# Side-chain substitutions in a nanobody directed at an Algoriphagus DUF4174 protein

The target is a DUF4174 domain-containing protein from Algoriphagus, and the sequence used may represent a single domain of it.

Target sequence: MNWLIAFVFMSLFQKDCVPEDLLWKHRILIYTGEGDFSAWLSEDLAKDLTTRKLLYFQFREYKLRNSNFKEPIQSVAFLRKLELDPTVKEKWVLIGLDGGIKNSGIGTPTPAAIFRIIDAMPMRQFEIRPGDK

Starting nanobody (VHH): EVQLVESGGGLVQPGGSLRLSCAASGSISSINSAAWYRQAPGKGRELVAGIGSSSSTNYADSVKGRFTISRDNAKNTLYLQMNSLRPEDTAVYYCAFSIRPRGSSEYTPYWGQGTLVTVSS

Predicted structure:
Amino acid sequence: MNWLIAFVFMSLFQKDCVPEDLLWKHRILIYTGEGDFSAWLSEDLAKDLTTRKLLYFQFREYKLRNSNFKEPIQSVAFLRKLELDPTVKEKWVLIGLDGGIKNSGIGTPTPAAIFRIIDAMPMRQFEIRPGDK
Amino acid sequence: EVQLVESGGGLVQPGGSLRLSCAASGSISSINSAAWYRQAPGKGRELVAGIGSSSSTNYADSVKGRFTISRDNAKNTLYLQMNSLRPEDTAVYYCAFSIRPRGSSEYTPYWGQGTLVTVSS
């Protein structure tokens, strides 16, 4: 048997990530729109994102534009979380560790505003350690 | 009005097995997801395993292959099958459910009181 054929079959059956695969591991920000998302792309945010377990997914015209998640995703499954009204062109949702939508809004979310929302969550307060003082 | 009741903890020898259960009851409209956490003496609380409504699961690296999370949606019950137990698995185990109570529009996490698992010879 040709192992190359077996390898191709295994690749065809690999499942791209859906939001449910991230439950209890990550908080998820999903954004669609034409706004300036450049603040999120700064390398200076890496530690702040990691400590909050936050992954972001910027979409434009239904296509993933930027993310700090490095594996393939099923874009339709992420976009579905936005629950877009046909008249809404710009929206974000913030999904907590438990998979619940914790907040949403119109416009371009800023890292500072999202971090404040996360830091007020009961699960986040539970995660904060004395070593962070 | 929502209550979580954990059971199944106890003392077991290394290499042994235990099955933890956690039942959610009360004024529940729906359940989104669930998880097991544990807290070892002198340590912080850590995720052990999580499960979604679509049977998607994830595990901490330290338990992968030994522990299995599952749920019974008809009984609102979460399980953790723990096999090949090691002394470092000794901890208080907590269940968590993401629950939307009746009369609420939002899911929030609810915690059990914990059940002790001791792995010792």
């Amino acid at each position: 048997m040709n192992w190359l054929i077996a390898f191709v079959f295994m690749s065809l059956f690999q499942k791209d990530c859906v939001p449910e695969d991230l439950l209890w591991k990550h908080r998820i920000l999903i954004y669609t729109g034409e706004g300036d998302f450049s603040a999120w792309l700064s390398e200076d945010l890496a530690k702040d994102l990691t400590t909050r377990k936050l992954l972001y997914f910027q979409f434009r015209e239904y296509k993933l534009r930027n993310s700090n998640f490095k594996e393939p995703i099923q874009s339709v499954a992420f976009l579905r979380k936005l629950e877009l009204d046909p008249t809404v062109k710009e929206k974000w949702v913030l999904i907590g560790l438990d998979g619940g939508i914790k907040n949403s809004g119109i416009g371009t979310p800023t890292p500072a505003a999202i971090f404040r929302i996360i830091d007020a969550m009961p699960m986040r307060q539970f995660e904060i350690r004395p070593g962070d003082k | 009005e929502v209550q979580l009741v954990e059971s199944g903890g106890g003392l077991v020898q290394p290499g042994g097995s235990l099955r933890l259960s956690c039942a959610a009851s009360g004024s529940i409209s729906s359940i989104n997801s669930a998880a097991w956490y544990r807290q070892a003496p002198g340590k912080g609380r850590e995720l052990v395993a999580g499960i979604g409504s679509s049977s998607s699961t994830n595990y901490a690296d330290s338990v992968k292959g030994r522990f299995t999370i599952s749920r019974d949606n008809a009984k609102n019950t979460l399980y953790l099958q723990m096999n090949s137990l090691r002394p470092e698995d000794t901890a208080v185990y907590y269940c968590a459910f993401s629950i939307r109570p009746r009369g609420s529009s939002e899911y929030t996490p609810y915690w059990g009181q914990g059940t002790l698992v001791t792995v010792s010879s």

The site comprises target residues Glu20 to Lys25, a loop from Leu97 to Gly100, strand residue Lys102, helical residues Met123 and Phe126, and a few neighbours. The starting nanobody meets it with all three CDRs and part of its framework. Numbering is sequential along each chain and follows no antibody scheme. All structures and binding effects described here are computed, and however reasonable they seem, none has been measured.

## 1. Ser54 to Arg

Ser54, in the binder's CDR2, only grazes target Glu20. Replacing it with Arg leaves predicted affinity essentially unchanged, so the starting design remains the running best. The arginine finds no lasting partner, and binder Ser56 loses its hydrogen bond to target Asp21. A nearby acid evidently does not guarantee a salt bridge.

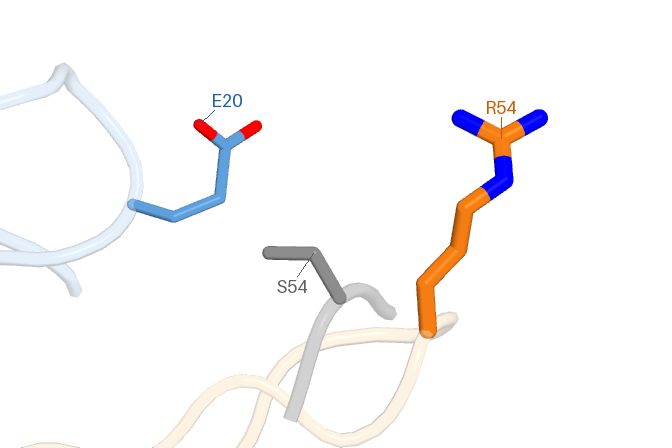
Ser54 to Arg near target Glu20, with the old side chain in gray, the new one in orange and target residues in blue. Here and below, any dashes link polar atoms that lie close in one sampled model; the text counts only contacts that most of the models share.

## 2. Ser33 to Asp

In CDR1, Ser33 rests against target Leu23 and hydrogen-bonds to Trp24 and the backbone of Asp98. Asp here is predicted to destabilize the complex severely and is rejected. The variant cannot be placed reliably on the target. A carboxylate would probably be costly to bury beside Leu23 and close to the acidic Asp98.

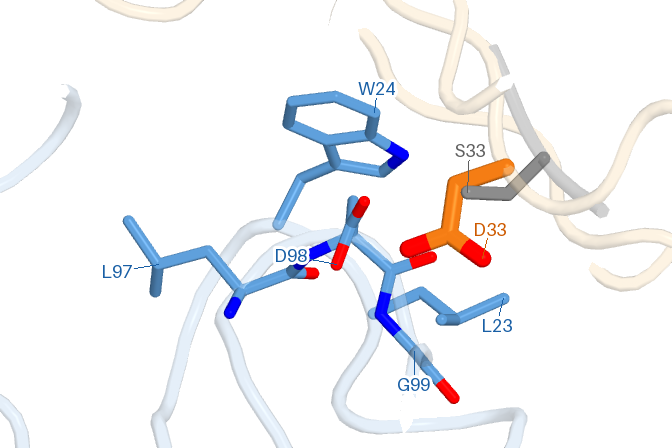
Ser33 to Asp, laid onto the earlier design's pose, with target Leu23, Trp24, Leu97, Asp98 and Gly99.

## 3. Ala34 to Val

Ala34 of CDR1 hydrogen-bonds to target Trp24 through its backbone. With Val, predicted affinity falls, and alanine is retained. The modelled binding mode becomes uncertain, leaving the cause unclear. Branching next to the main chain may disturb the geometry of that bond.

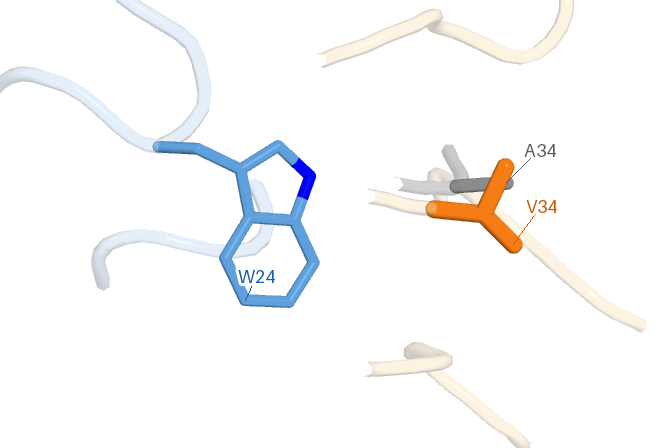
Ala34 to Val, with target Trp24.

## 4. Asn32 to Arg

Asn32, also in CDR1, forms a hydrogen bond to the backbone of target Asp98. With Arg, predicted affinity rises, and this variant becomes the running best.

Arg32 lies against target Gly99. In the binder framework, Tyr37 gains contact with target Met123, Tyr94 meets Phe126, and Arg45 hydrogen-bonds to the Phe126 backbone. Hydrogen bonds from binder Ser56 to Asp21 and from Tyr107 to Lys102 disappear. The long side chain may suit the exposed surface of this glycine-containing loop, although the distant changes suggest that the whole nanobody also settles differently.

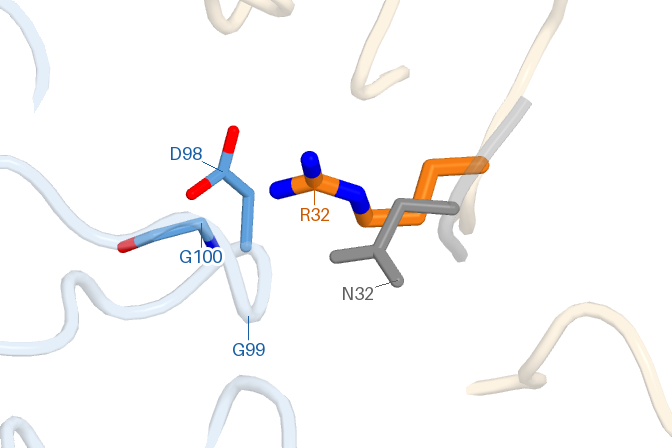
Asn32 to Arg, with target Asp98, Gly99 and Gly100.

## 5. Ala35 to Leu

The methyl group of Ala35, in CDR1, sits against target Trp24. The Leu variant is expected to be a much weaker binder and is dropped. No dependable binding geometry emerges, probably because leucine claims space that the target's indole ring needs.

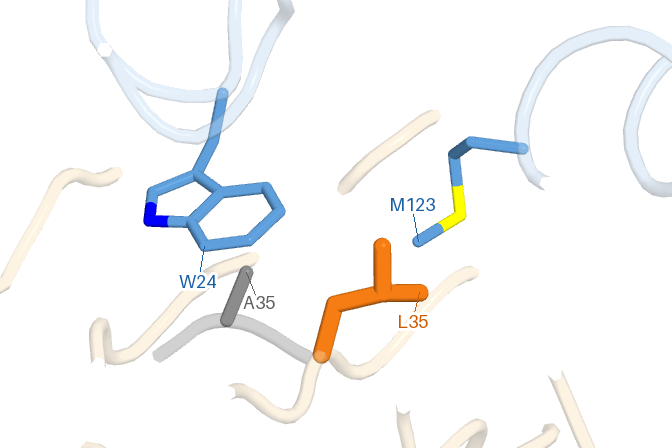
Ala35 to Leu, with target Trp24 and Met123.

## 6. Asn58 to Arg

Asn58 in CDR2 hydrogen-bonds to the backbone of target Leu23 and lies alongside Lys25. Arg is predicted to be very harmful, so asparagine stays. The nanobody no longer has a well-defined position on the target. Arginine may be too long to reproduce the backbone bond, and it would bring positive charge close to Lys25.

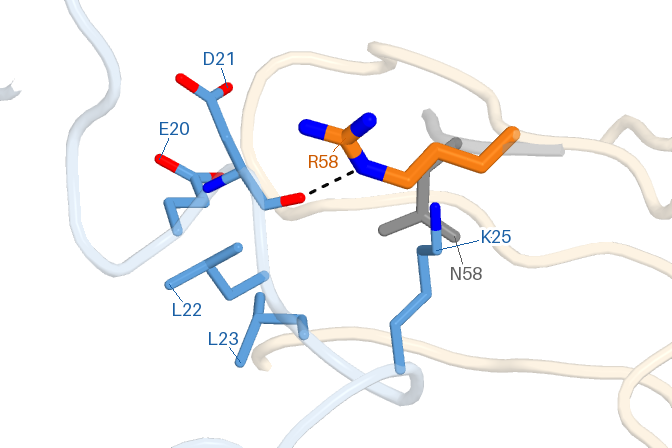
Asn58 to Arg, with target Glu20, Asp21, Leu22, Leu23 and Lys25.

## 7. Pro109 to Ile

Pro109, in CDR3, touches target Met123. Substitution with Ile is predicted to stabilize the complex and joins Arg32 in the running best.

Ile109 reaches target Trp24 and Asp98 as well as Met123. Binder Arg32 now also contacts Asp98 and Gly100, forming a salt bridge with the aspartate. The Arg45 hydrogen bond and Tyr94 contact with Phe126 are lost, as is a bond from binder Tyr37 to the Trp24 backbone. Fuller nonpolar packing and the new ion pair plausibly outweigh these losses.

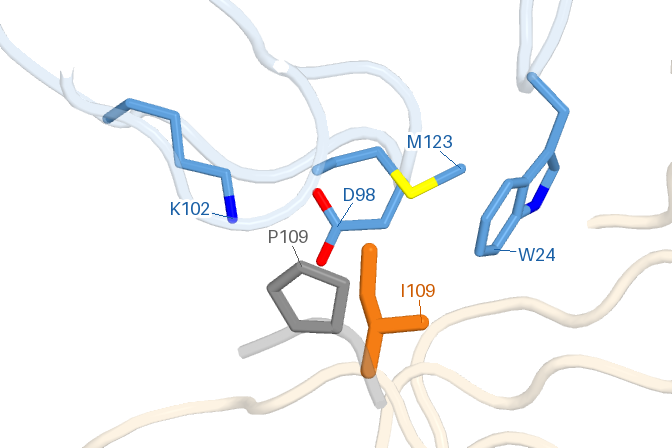
Pro109 to Ile, with target Trp24, Asp98, Lys102 and Met123.

## 8. Ala34 to Tyr and Gly52 to Leu

Ala34 makes its backbone bond to target Trp24, while Gly52 in CDR2 has only marginal contact with Leu23. With Tyr and Leu at these respective positions, predicted affinity is lower, and neither is kept.

Tyr34 preserves the backbone bond, and Leu52 presses against target Glu20 and Leu23. Binder Tyr37 regains its bond to the Trp24 backbone but loses Met123, and Arg32 leaves Gly99. The added bulk may shift the interface, but this variant cannot separate the effects of the substitutions.

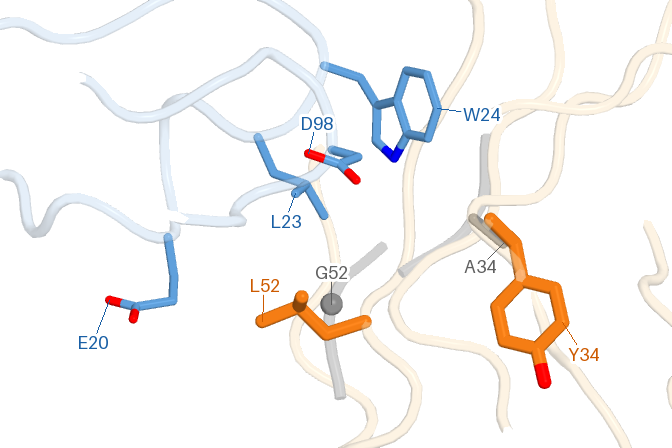
Gly52 to Leu and Ala34 to Tyr, with target Glu20, Leu23, Trp24 and Asp98.

## 9. Arg32 to Thr

Arg32 covers target Asp98, Gly99 and Gly100 and ion-pairs with Asp98, though it also lies near the positive Lys102. Predicted affinity falls with Thr, so arginine is retained. Thr32 merely brushes Asp98. The reach and charge of arginine appear to be worth more than any repulsion from Lys102 costs.

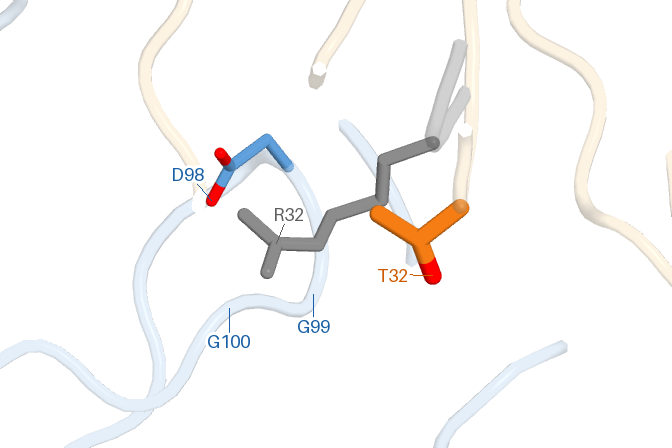
Arg32 to Thr, with target Asp98, Gly99 and Gly100.

## 10. Ser98 to Trp

The binder's Ser98, in CDR3, sits against the target's Asp98 and hydrogen-bonds to it. Trp is predicted to destabilize the complex greatly and is not adopted. The variant yields no trustworthy model of the bound state. A large indole probably cannot fit where the small hydroxyl makes its bond.

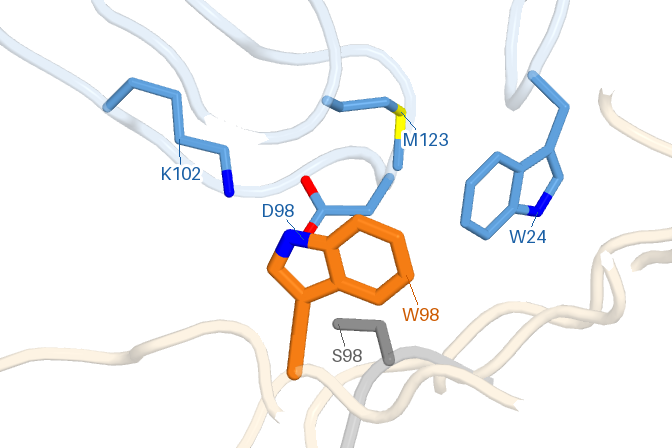
Binder Ser98 to Trp, with target Trp24, Asp98, Lys102 and Met123.

## 11. Ser56 to Thr and Ala96 to Val

Ser56 of CDR2 now contacts target Glu20, and Ala96 of CDR3 lies against Trp24. The variant with Thr56 and Val96 is expected to be a stronger binder, and both substitutions enter the running best.

Thr56 only skims target Glu20, Asp21 and Leu23, whereas Val96 touches both Trp24 and Phe126. Binder Tyr37 and Tyr94 also meet Phe126, and Arg45 recovers its bond to that residue's backbone. Meanwhile, binder Ile109 loses Trp24 and Trp111 loses Met123. Closer hydrophobic packing around Phe126 is a plausible explanation, but neither substitution is tested alone.

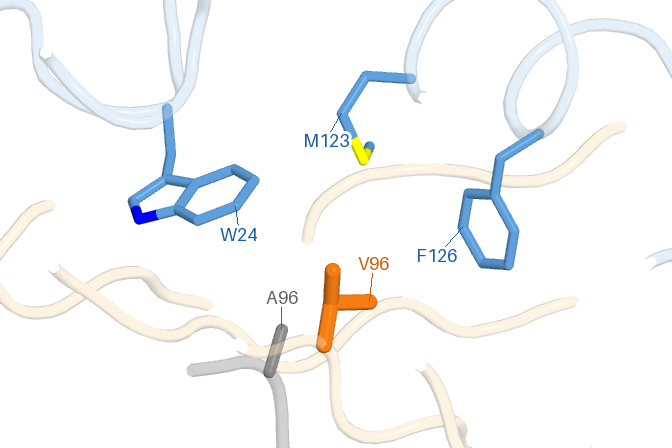
Ala96 to Val, with target Trp24, Met123 and Phe126.

## 12. Ile51 to Val

Ile51 in CDR2 makes only glancing contact with target Leu23 and Trp24. Val is predicted to be harmless but brings no clear gain, and the running best is unchanged. Its contacts are equally faint, suggesting that the missing carbon matters little to this interface.

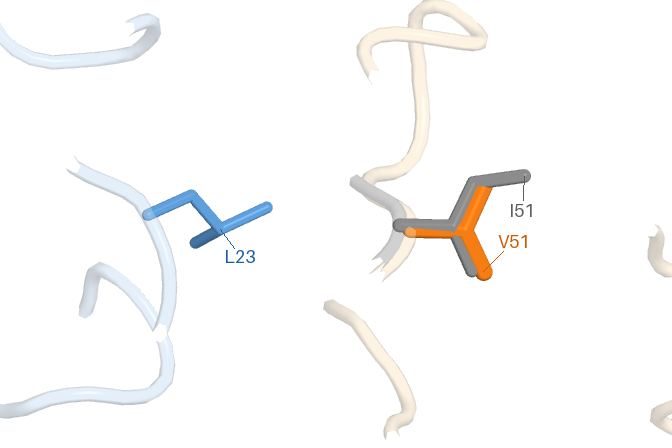
Ile51 to Val, with target Leu23.

## 13. Gly52 to Leu

Gly52, at the fringe of target Leu23, is now replaced on its own. Predicted affinity is lower with Leu, and glycine stays. Leu52 scarcely reaches Glu20 and Leu23. Binder Trp111 regains Met123, but Ser33 loses packing with Trp24, and Tyr37 parts from Met123 and Phe126. As may have happened in variant 8, bulk here seems to loosen contacts elsewhere.

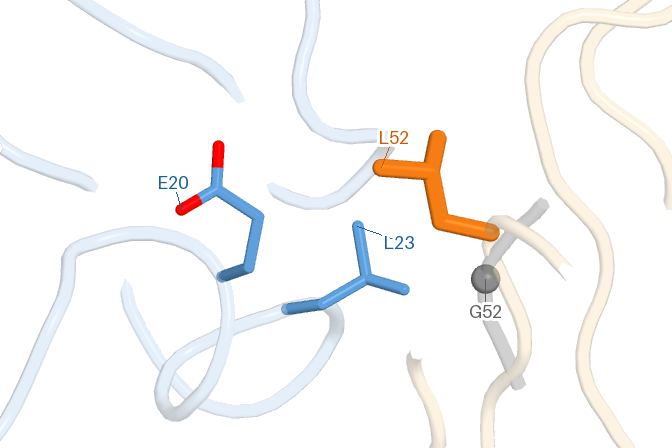
Gly52 to Leu, with target Glu20 and Leu23.

## 14. Ile109 to Leu

Ile109 of CDR3 rests against target Asp98 and Met123. Its isomer Leu is predicted to be harmful and is not carried forward. Leu109 keeps the same partners, and binder Trp111 regains Met123. However, Tyr37 and Tyr94 lose Phe126, and Arg45 loses its bond to that backbone. The different branching probably alters how the framework seats against the target helix.

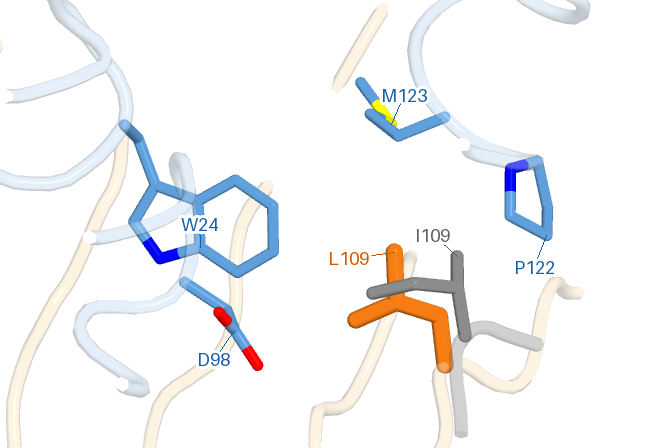
Ile109 to Leu, with target Trp24, Asp98, Pro122 and Met123.

## 15. Gly50 to Met and Gly52 to Ile

In CDR2, Gly50 just reaches target Trp24 and Gly52 just reaches Leu23. With Met50 and Ile52 together, predicted affinity falls sharply, and both glycines are retained. The variant has no convincing docked arrangement. The glycines may leave necessary room for the target loop, although the share of each substitution is unknown.

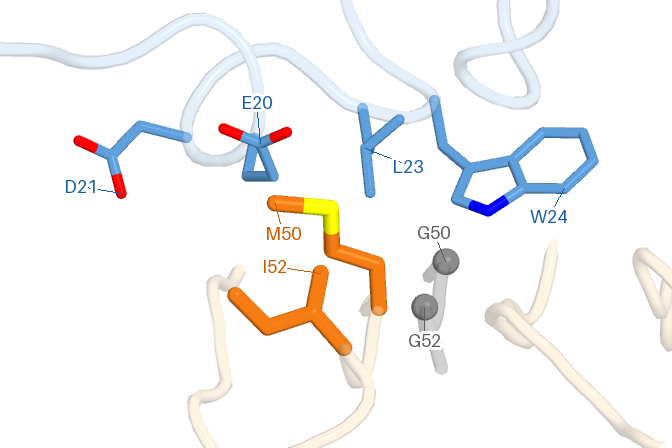
Gly50 to Met and Gly52 to Ile, with target Glu20, Asp21, Leu23 and Trp24.

## 16. Ser98 to His and Ile109 to Trp

Binder Ser98 hydrogen-bonds to target Asp98, and Ile109 touches Asp98 and Met123. The His98 and Trp109 variant is expected to be a far weaker binder and is discarded. Its placement on the target is unreliable. Introducing rings at both positions probably overcrowds the region around Asp98, but neither can be singled out.

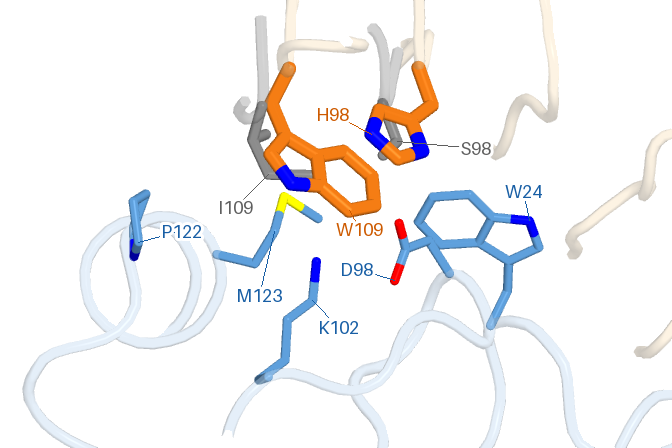
Ile109 to Trp and binder Ser98 to His, with target Trp24, Asp98, Lys102, Pro122 and Met123.

## What the predictions favor at this site

The best design overall is variant 11, which combines Asn32 to Arg, Ser56 to Thr, Ala96 to Val and Pro109 to Ile. Its predicted affinity is much higher than that of the starting design, and its interface is modelled with confidence.

Final sequence: EVQLVESGGGLVQPGGSLRLSCAASGSISSIRSAAWYRQAPGKGRELVAGIGSSSTTNYADSVKGRFTISRDNAKNTLYLQMNSLRPEDTAVYYCVFSIRPRGSSEYTIYWGQGTLVTVSS

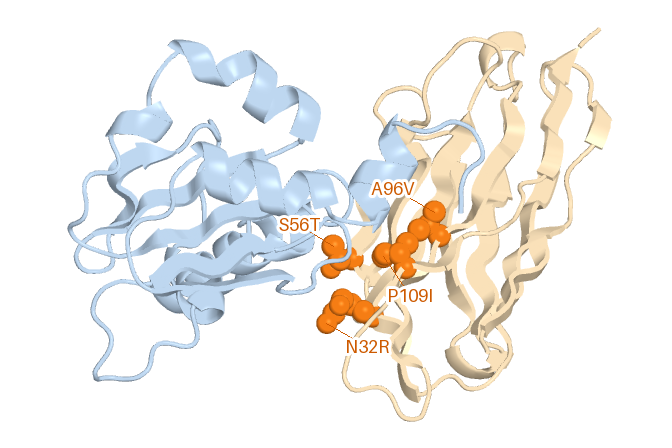
The final complex, with the target in pale blue, the binder in pale orange and the side chains that differ from the start as orange spheres.

The predictions favor a close-fitting, largely nonpolar surface around target Trp24, Met123 and Phe126. Binder Ala35, Tyr37, Leu47 and Val96 surround Trp24, while Tyr37, Arg45, Tyr94, Val96 and Trp111 meet Phe126, so the framework carries much of the interface. Beside Met123, position 109 does better with isoleucine than with proline or leucine.

Polar contacts need suitable reach. The target's Asp98 loop favors a long, positive arginine at binder position 32 and small, neutral serines at 33 and 98. Asn58 supplies hydrogen bonds to the backbone of target Asp21 and Leu23, and the Ala34 backbone bonds to Trp24. The peripheral positions 51 and 54 tolerate the substitutions tried without predicted benefit.

The predictions argue against an acid at binder position 33, valine at 34, arginine at 58, and bulky side chains at 35, 52 or 98. Enlarging positions 34, 50 or 109 with Tyr, Met or Trp, respectively, also warrants caution, although each is tested only alongside another substitution.